A tryptophan set in a helix is the landmark of this site, which also takes in a second helix, exposed arginines and a C-terminal tail carrying valine and aspartate. The target is a DUF2795 domain-containing protein from Actinomycetes, possibly just one domain of it, and the binder is an antibody Fv. Every structure and every verdict on binding here comes from computation, not measurement.

Target: MIASWTSVQPFPHVRVELSIVTVTRIEIADAVEDAFDAPPASKEDLLAWATANSARVEVLETLGRLPDTSFRSLRELWAHLSGVPVGD

Starting Fv: VH: QVQLKESGPGLVAPSQSLSITCTVSGFSITKYDVHWVRQPPGKGLEWLGMMDDDGEESYNSALKSRLSISKDNSKSQVFLKMNSLQTDDTAMYYCASNRRELTLSFMYWGQGTSVTVSS VL: DIVMTQSPSSLAMSVGQKVTMNCKSSQSLLDSDDDDIEDAWYQQKPGQSPKLLIYFASIPRSGVPDRFIGSGSGTDFTLTISSVEAEDLADYFCQQSSFDSSTFGGGTKVEIK

Modelled complex:
Amino acid sequence: MIASWTSVQPFPHVRVELSIVTVTRIEIADAVEDAFDAPPASKEDLLAWATANSARVEVLETLGRLPDTSFRSLRELWAHLSGVPVGD
Amino acid sequence: QVQLKESGPGLVAPSQSLSITCTVSGFSITKYDVHWVRQPPGKGLEWLGMMDDDGEESYNSALKSRLSISKDNSKSQVFLKMNSLQTDDTAMYYCASNRRELTLSFMYWGQGTSVTVSS
Amino acid sequence: DIVMTQSPSSLAMSVGQKVTMNCKSSQSLLDSDDDDIEDAWYQQKPGQSPKLLIYFASIPRSGVPDRFIGSGSGTDFTLTISSVEAEDLADYFCQQSSFDSSTFGGGTKVEIK
């Protein structure tokens, strides 16, 4: 019987919400708007900024649907993310 | 919580000027555009003009000689001034807002303030 | 100077019927291949402020029931209520918006008989 480790998972249990909050354009913008302080921003840049801003996995997955190209502005993202609502 | 609230004089005499204040909370008017829209009783919506996030204004071309829009970022307020009021300027006056990077559609609306132009 | 012509000006429908209203712009909104010109629909119930219902011609705002369907492009835009409910009694307005101007259609009054 292995009784213990000295290392502990940072999150010994994870509570999963039974409902998933829809990703919104507001949430994406909050995660990545700083990437456009020095345009253009590549898809890799957007993912890096969203990660640095602790964006939830659903935001990262949504950004993953973007083509591997560079974007001149936030507004250029929306043609590739049709169906993502603006939000509240 | 996003909120917009219009404050105006209620009753104005003909030929006088109208001043209405839109006070916002829950967003920064340095990131959001604020629009003015009016609606005469029983009629449709008429866009009057806007103050954008960068501090540039634009106006309905038919009304622009009578309109002035300004803002005070520190107070989160946008101001509408309309000169030379006539009785057909009687309307509900709304402010509304959008974040242009996300949509040009008006996401948030105030409750409106009623303005009656009468002697 | 874009004019939005909305039709019909009014209609009355029974619960469960399909409602269709149209908006035509005086200039194509496709002539800009960019994101700078948008079409939207607003609902205004009696005594209330307008509420954004549909933006980008076809995307419903959060909380908008599935029966509300926006469609169209270019100069022709349609709002459909697939099966109208009593609570859909309202005025409906289409709108075009650009970075420096906006124009509303004349409105469609929907009554439930």
């Amino acid at each position: 019987m292995i009784a213990s480790w000295t290392s502990v998972q940072p999150f010994p249990h994870v509570r999963v919400e039974l409902s998933i909050v829809t990703v919104t354009r507001i949430e994406i913008a909050d995660a990545v708007e700083d990437a456009f302080d020095a345009p253009p921003a590549s898809k890799e840049d957007l993912l890096a900024w969203a990660t640095a801003n602790s964006a939830r996995v659903e935001v990262l997955e949504t950004l993953g649907r973007l083509p591997d190209t560079s974007f001149r502005s936030l507004r250029e993202l929306w043609a590739h993310l049709s169906g993502v609502p603006v939000g509240d | 919580q996003v909120q917009l609230k219009e404050s105006g004089p209620g009753l104005v005499a003909p030929s006088q000027s109208l001043s209405i204040t839109c006070t916002v909370s829950g967003f920064s008017i340095t990131k959001y555009d604020v629009h003015w829209v009016r609606q005469p009783p029983g009629k449709g919506l008429e866009w009057l003009g806007m103050m954008d996030d960068d501090g540039e204004e634009s106006y309905n071309s038919a009304l622009k000689s009578r309109l002035s829009i300004s803002k005070d970022n520190s107070k989160s307020q946008v101001f509408l001034k309309m000169n030379s009021l006539q009785t057909d300027d009687t309307a509900m006056y709304y402010c509304a807002s959008n974040r242009r990077e996300l949509t040009l559609s008006f996401m948030y609306w105030g409750q409106g303030t009623s303005v009656t132009v009468s002697s | 100077d874009i004019v939005m012509t909305q039709s019909p000006s009014s209609l009355a429908m029974s619960v469960g019927q399909k409602v269709t209203m149209n908006c035509k712009s005086s200039q194509s909104l496709l002539d800009s291949d960019d994101d700078d010109i948008e079409d939207a629909w607003y609902q205004q119930k009696p005594g209330q402020s307008p509420k954004l219902l549909i933006y980008f011609a076809s995307i419903p705002r959060s909380g908008v029931p599935d029966r509300f369907i926006g469609s169209g492009s270019g100069t022709d835009f349609t709002l459909t209520i697939s099966s109208v409910e009593a609570e859909d009694l309202a005025d409906y307005f289409c709108q075009q918006s650009s970075f420096d101007s906006s124009t509303f259609g004349g409105g469609t009054k929907v009554e439930i008989k």

Numbering runs sequentially along each chain. Residues marked heavy or light are the antibody's, and all others are the target's. At the start, CDR-H3 lies against that tryptophan, Trp78, and against Arg25, Ile26 and Val86, while the light chain meets Arg75 and the tail. Each variant is built on, and compared with, the best design so far, called the template.

## Heavy 107, light 35 and light 38

The first variant combines heavy methionine 107 to phenylalanine, light aspartate 35 to tyrosine and light glutamate 38 to tryptophan. The methionine, in CDR-H3, rests on Val86. In CDR-L1, the aspartate hydrogen-bonds through its backbone to Arg75, and the glutamate forms a salt bridge with that arginine.

The modelled interaction gets stronger, and this variant becomes the template. Heavy Phe107 stays on Val86, light Tyr35 leans on Ala79, and light Trp38 finds no steady partner. Elsewhere, heavy Glu101 hydrogen-bonds to the Arg75 backbone, the heavy Leu102 backbone bonds to Arg25, and light Asp36 pairs with Arg25, while light Tyr55 leaves Pro85. Aromatic rings may suit these small hydrophobic residues, but no single mutation can be credited.

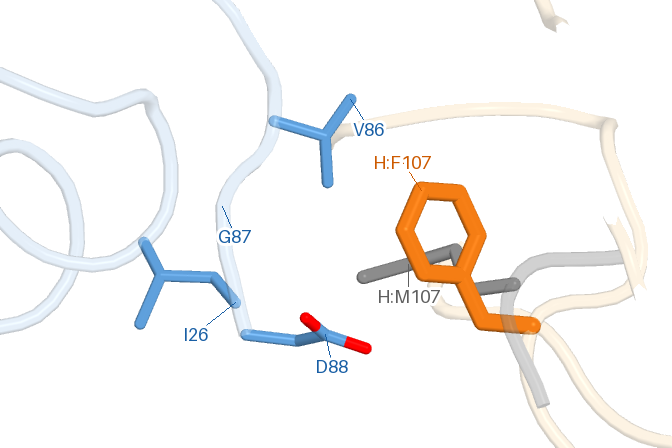
Heavy methionine 107 to phenylalanine near Ile26, Val86 and Asp88, with the old side chain gray, the new one orange and target residues blue. Throughout, dashed lines are the polar contacts of just the one model drawn; only those that persist from model to model count as bonds in the text.

## Heavy 102

Heavy leucine 102 to proline alters a CDR-H3 residue that nestles among Arg25, Ile26 and Trp78 and hydrogen-bonds to Arg25 through its backbone. It is expected to reduce affinity sharply, and the leucine stays. The antibody cannot be placed with confidence, so there are no new contacts to read. Proline probably both constrains the loop and lacks leucine's reach.

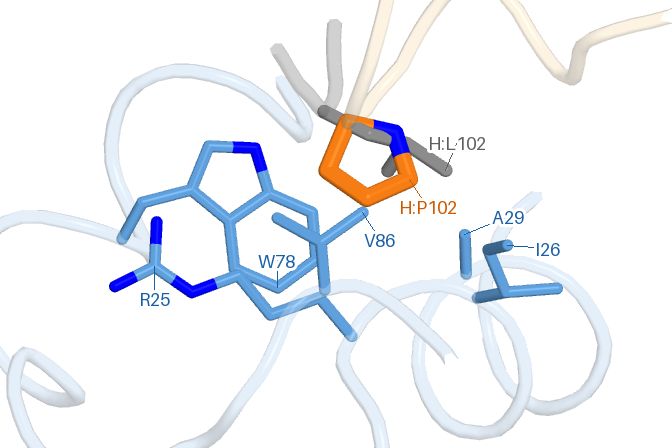
Heavy leucine 102 to proline, with Arg25, Ile26 and Trp78.

## Heavy 107

Heavy phenylalanine 107 to tyrosine adds a hydroxyl to the ring lying on Val86. The modelled interaction gets weaker, so the template is unchanged. The tyrosine keeps Val86, reaches Asp88 and hydrogen-bonds to the Gly87 backbone. Those additions may not repay the cost of taking a hydroxyl out of water.

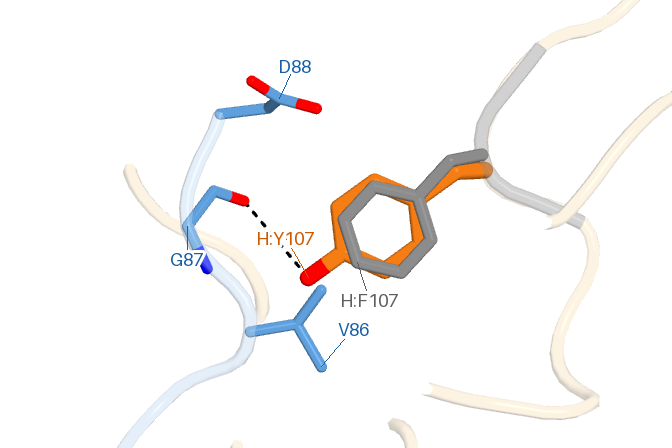
Heavy phenylalanine 107 to tyrosine beside Val86, Gly87 and Asp88.

## Heavy 31

In CDR-H1, heavy lysine 31 to arginine exchanges a residue that forms a salt bridge with Glu33. Predicted affinity is about the same, and the lysine is retained. Arginine makes the same bridge, so either positive side chain seems to serve.

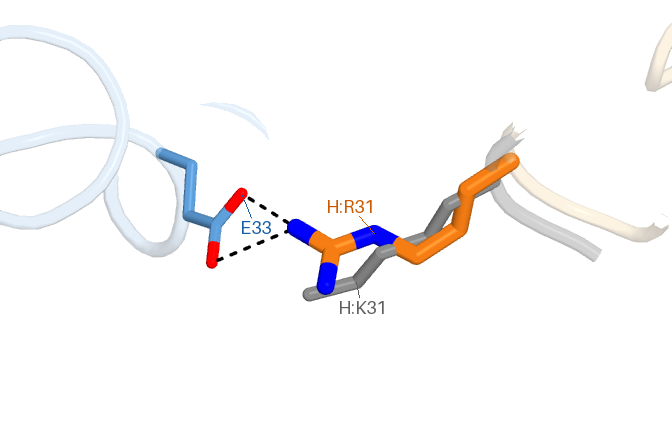
Heavy lysine 31 to arginine opposite Glu33.

## Light 55

Light tyrosine 55 to asparagine changes a framework residue that both packs against Val86 and hydrogen-bonds to its backbone. This is expected to reduce affinity and is not kept. Asparagine only grazes the valine. It can form hydrogen bonds, but is presumably too short to make this one and has no ring to cover the side chain.

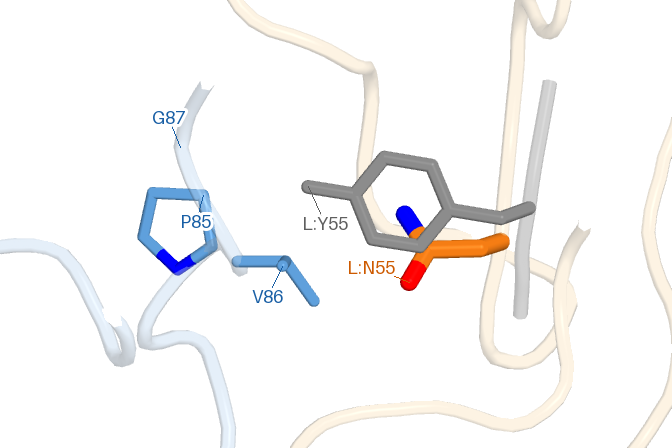
Light tyrosine 55 to asparagine alongside Pro85, Val86 and Gly87.

## Light 99

In CDR-L3, light phenylalanine 99 to leucine replaces a ring that lies against Arg75. The modelled interaction gets stronger, giving a new template. Leucine still contacts Arg75, and heavy Glu101 now packs there too, although light Asp36 loses its bridge to Arg25 and light Phe56 slips off Val86. A smaller side chain may let the arginine settle against CDR-H3, but these mixed changes do not fully explain the gain.

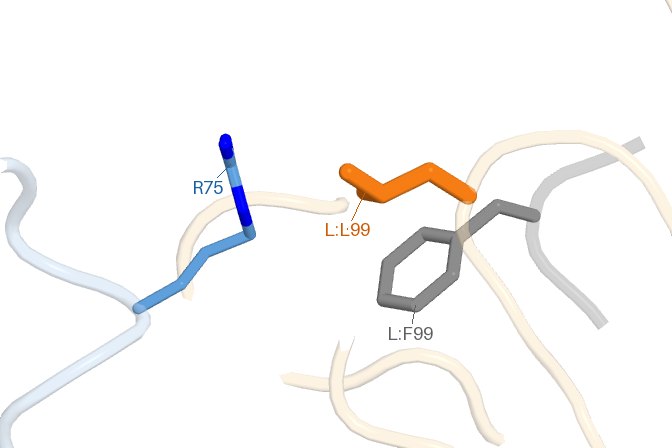
Light phenylalanine 99 to leucine next to Arg75.

## Heavy 101, heavy 102 and light 55

This variant joins heavy glutamate 101 to phenylalanine, heavy leucine 102 to serine and light tyrosine 55 to leucine. In the template, the glutamate packs and pairs with Arg75 and bonds through its backbone to Trp78. The leucine sits among Arg25, Ile26 and Trp78, and the tyrosine holds Val86.

The modelled interaction gets much weaker, and the variant is dropped. No reliable arrangement of the complex emerges. Losing a charge pair, a hydrophobic anchor and a hydrogen-bonding ring together is probably too much, though their shares cannot be separated.

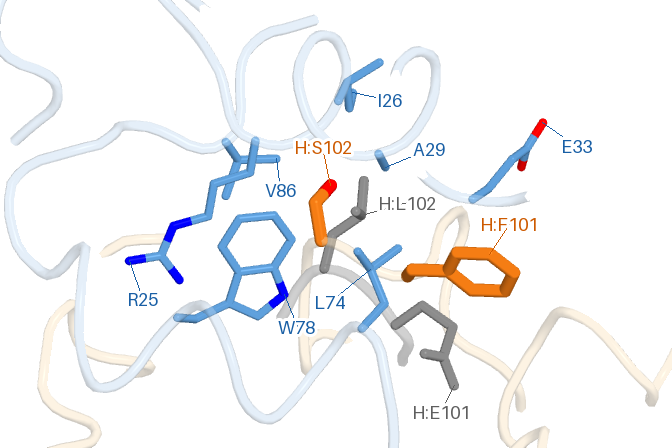
Heavy glutamate 101 to phenylalanine and heavy leucine 102 to serine, with Arg25, Ile26, Leu74 and Trp78.

## Heavy 107

Heavy phenylalanine 107 to valine swaps the ring on Val86 for a short, branched side chain. A large reduction in affinity is expected, so phenylalanine remains. The new residue loses Val86 and merely brushes Asp88. Hydrophobicity alone appears insufficient here: the side chain must also be long enough to reach the tail.

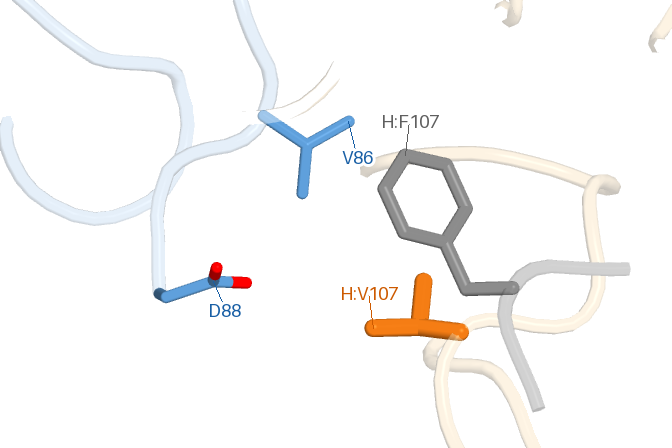
Heavy phenylalanine 107 to valine near Val86 and Asp88.

## Light 34

Light aspartate 34 to serine removes a CDR-L1 charge that forms a salt bridge with Arg72. The mutation is expected to enhance affinity and joins the template. Serine makes only glancing contact with Trp78 and Ala79, but light Asp36 regains Arg25 and light Phe56 returns to Val86. The benefit therefore looks indirect. Released from Arg72, and with less negative charge crowded into it, the loop may sit better.

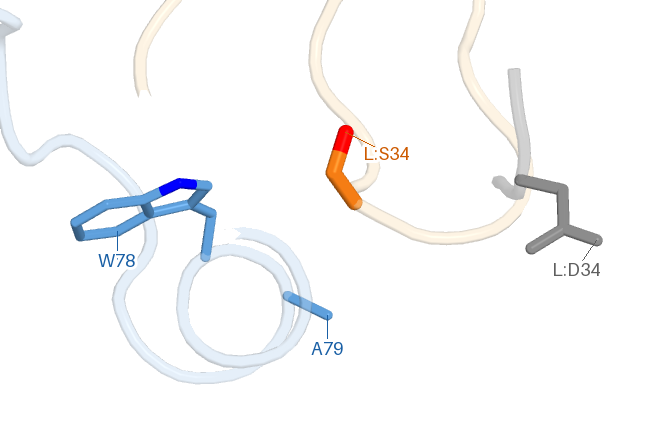
Light aspartate 34 to serine near Trp78 and Ala79, with the old binder laid onto the new pose.

## Heavy 100

Heavy arginine 100 to aspartate reverses a CDR-H3 charge that sits close to the similarly positive Arg75. The modelled interaction gets weaker, and the arginine is kept. Yet the aspartate does pair with Arg75, heavy Arg99 gains a bridge to Asp30, and heavy Leu102 reaches Ala29. The contacts do not explain the loss.

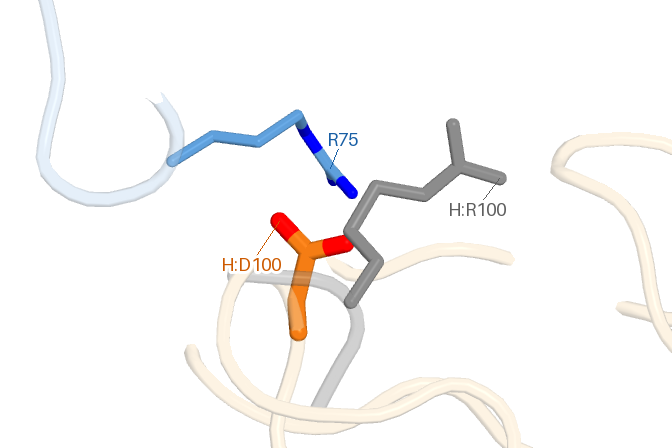
Heavy arginine 100 to aspartate facing Arg75.

## Light 99

Light leucine 99 to proline changes a residue that by now only skims Arg75. The modelled interaction is essentially unchanged, and the template stands. Proline has no lasting contact with the target, which suggests that leucine's earlier advantage came more from removing the phenyl ring than from its own packing.

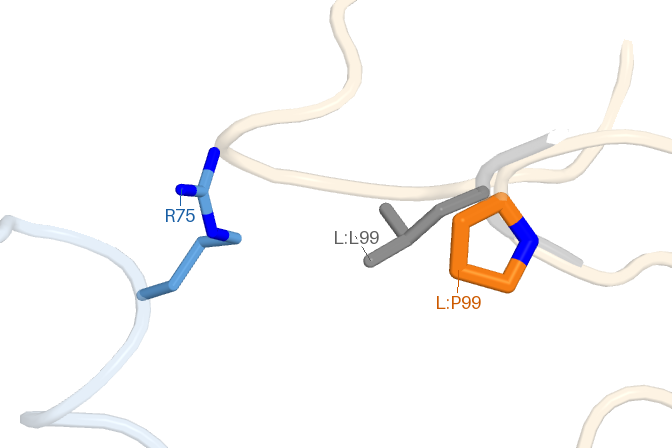
Light leucine 99 to proline, shown with Arg75.

## Heavy 101, light 34 and light 36

Here heavy glutamate 101 to leucine accompanies light serine 34 to glutamate and light aspartate 36 to proline. The template's glutamate rests on Leu74, bonds to the Arg75 backbone and uses its own backbone to bond to Trp78. The serine grazes Trp78 and Ala79, and the aspartate pairs with Arg25.

Together they are expected to reduce affinity greatly, and none is adopted. The antibody shifts on the target. Heavy Leu101 packs against Arg75 and keeps the Trp78 bond, while light Glu34 and light Pro36 scarcely reach Arg72 and Arg75, respectively. Heavy Leu102 gains Val86 and light Ile59 gains Gly83, but heavy Lys31 and heavy Arg99 let go of Glu33, and light Tyr35 leaves Ala79. Polar contacts may be what keeps the loops in register, though no one mutation can be blamed.

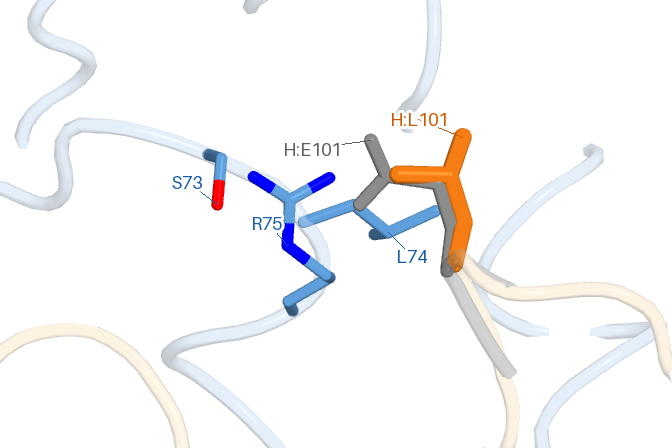
Heavy glutamate 101 to leucine beside Ser73, Leu74 and Arg75.

## Heavy 102, heavy 107 and light 56

Heavy leucine 102 to histidine comes with heavy phenylalanine 107 to tryptophan and light phenylalanine 56 to leucine. The original leucine contacts Arg25, Ile26 and Trp78, the heavy ring lies on Val86, and the light ring, in CDR-L2, spans Arg25 and Val86.

The modelled interaction gets far weaker, leaving the template in place. Heavy His102 retains Ile26 and the backbone bond to Arg25 but loses its packing on Arg25 and Trp78. Heavy Trp107 keeps Val86 and hydrogen-bonds to Asp88, while light Leu56 hardly reaches Arg25. Thinner packing around that arginine is a plausible cause, but the effects are entangled.

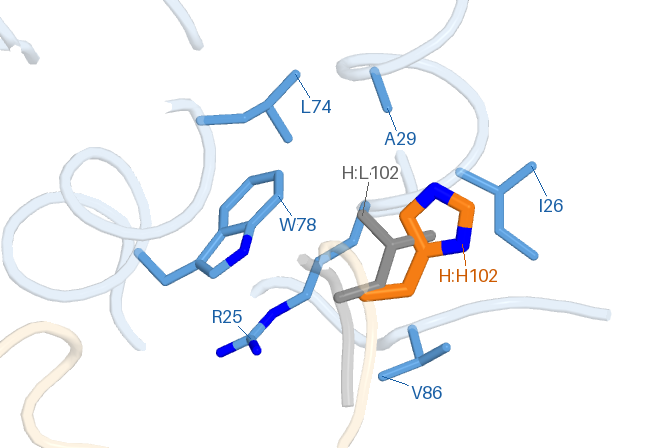
Heavy leucine 102 to histidine among Arg25, Ile26 and Trp78.

## Light 36

Light aspartate 36 to glutamate lengthens the CDR-L1 acid paired with Arg25. Affinity is expected to fall, so the aspartate stays. The salt bridge survives, but neighbouring light Tyr35 comes off Ala79. Accommodating the extra methylene probably nudges the loop.

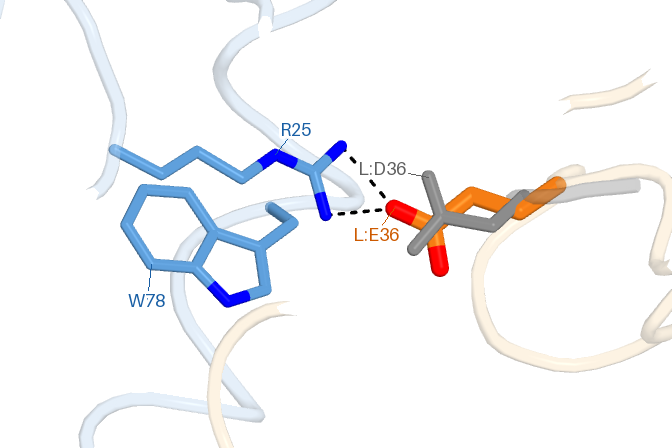
Light aspartate 36 to glutamate, with Arg25 and Trp78.

## Heavy 102

Heavy leucine 102 to isoleucine moves the branch point of the side chain lodged against Arg25, Ile26 and Trp78. The modelled interaction gets weaker, and leucine is retained. Isoleucine keeps Arg25 and Ile26 and adds Ala29 and Val86, while heavy Arg99 pairs with Asp30. However, the Trp78 contact and the backbone bond to Arg25 are gone, suggesting that leucine's exact shape matters more than extra neighbours.

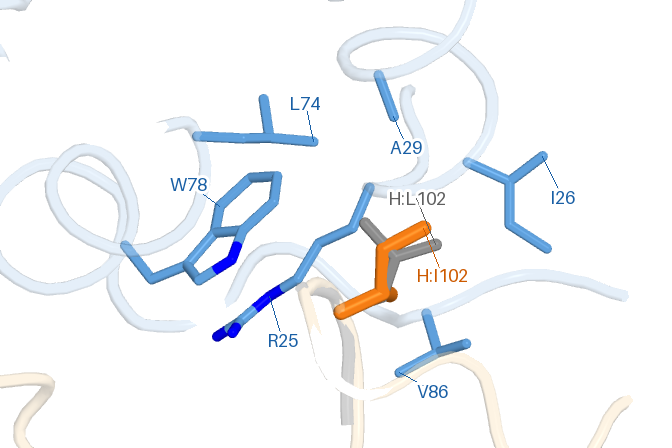
Heavy leucine 102 to isoleucine amid Arg25, Ile26, Ala29, Trp78 and Val86.

## Light 33

Light aspartate 33 to glycine strips away a CDR-L1 side chain at a position that just brushes Ala79. Predicted affinity holds about level, and the mutation is not carried forward. Glycine is equally marginal to the interface, so the acid apparently contributes little.

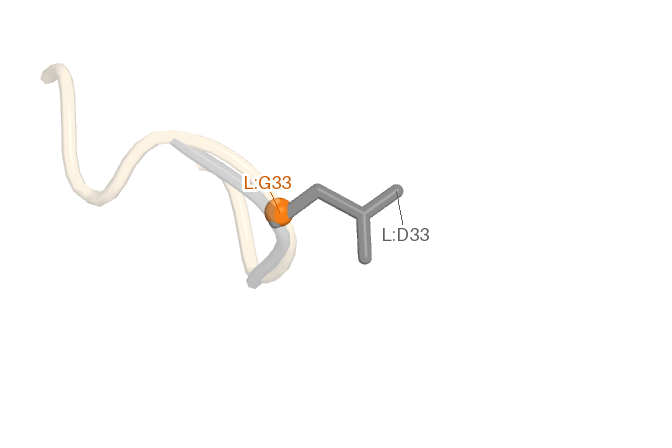
Light aspartate 33 to glycine, with no target residue close enough to draw.

## Heavy 100

Heavy arginine 100 to tryptophan puts an indole in place of the positive charge near Arg75. This is expected to reduce affinity, and the template is kept. The tryptophan packs against Arg75 and bonds to it through its backbone, but heavy Glu101 loses its own bond to the Arg75 backbone. Since aspartate also falls short, the arginine may support the loop in a way that target contacts do not reveal.

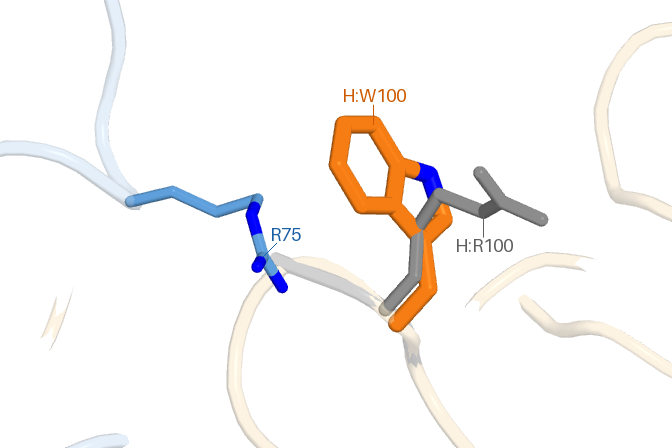
Heavy arginine 100 to tryptophan next to Arg75.

## Light 62

In CDR-L2, light serine 62 to glycine trims a residue in faint contact with Asp88. The modelled interaction barely changes, and serine remains. Glycine has no steady partner, as fits a peripheral position with little to lose.

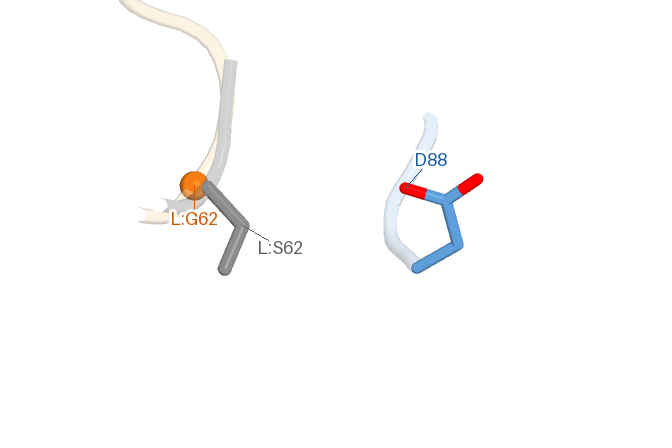
Light serine 62 to glycine near Asp88.

## What the target favors

The best design is the template established by light aspartate 34 to serine, which also carries heavy Phe107, light Tyr35, light Trp38 and light Leu99. Its interface is confidently predicted, and its modelled interaction is much stronger than the starting design's.

Final Fv: VH: QVQLKESGPGLVAPSQSLSITCTVSGFSITKYDVHWVRQPPGKGLEWLGMMDDDGEESYNSALKSRLSISKDNSKSQVFLKMNSLQTDDTAMYYCASNRRELTLSFFYWGQGTSVTVSS VL: DIVMTQSPSSLAMSVGQKVTMNCKSSQSLLDSDSYDIWDAWYQQKPGQSPKLLIYFASIPRSGVPDRFIGSGSGTDFTLTISSVEAEDLADYFCQQSSLDSSTFGGGTKVEIK

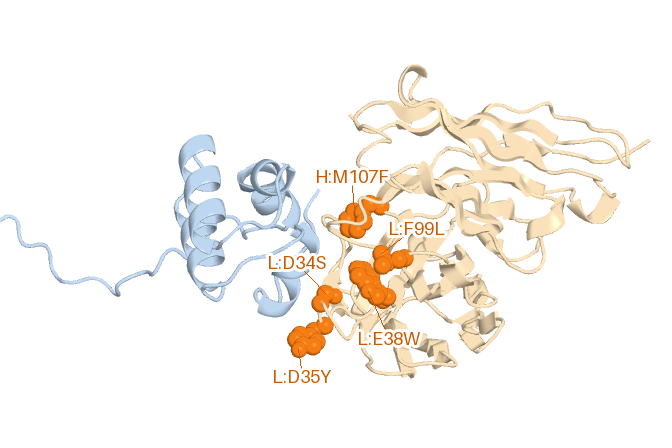
The whole final complex, with the target pale blue, the binder pale orange and side chains that differ from the start as orange spheres.

The predictions favor a hydrophobic centre with a close fit. Heavy 102 wants leucine, packed against Arg25, Ile26 and Trp78. Val86 is covered by heavy Thr103 and by aromatic rings: phenylalanine at heavy 107 and light 56, and tyrosine at light 55, which also bonds to the valine's backbone. Light Tyr35 rests on Ala79, and heavy Glu101 ties the loop to Leu74, Arg75 and Trp78.

Around this centre, the models favor lysine or arginine at heavy 31 for Glu33, joined by heavy Arg99, and a short acid at light 36 for Arg25. Light Arg61 pairs with Asp88. Serine is preferred to aspartate at light 34 and leucine to phenylalanine at light 99, while light 33 and light 62 tolerate glycine.

The predictions argue against proline or isoleucine at heavy 102, valine or tyrosine at heavy 107, and asparagine at light 55. They also discourage replacing heavy Arg100 with aspartate or tryptophan, despite its like-charged neighbour. On this target, an added salt bridge or hydrogen bond does not by itself predict tighter binding.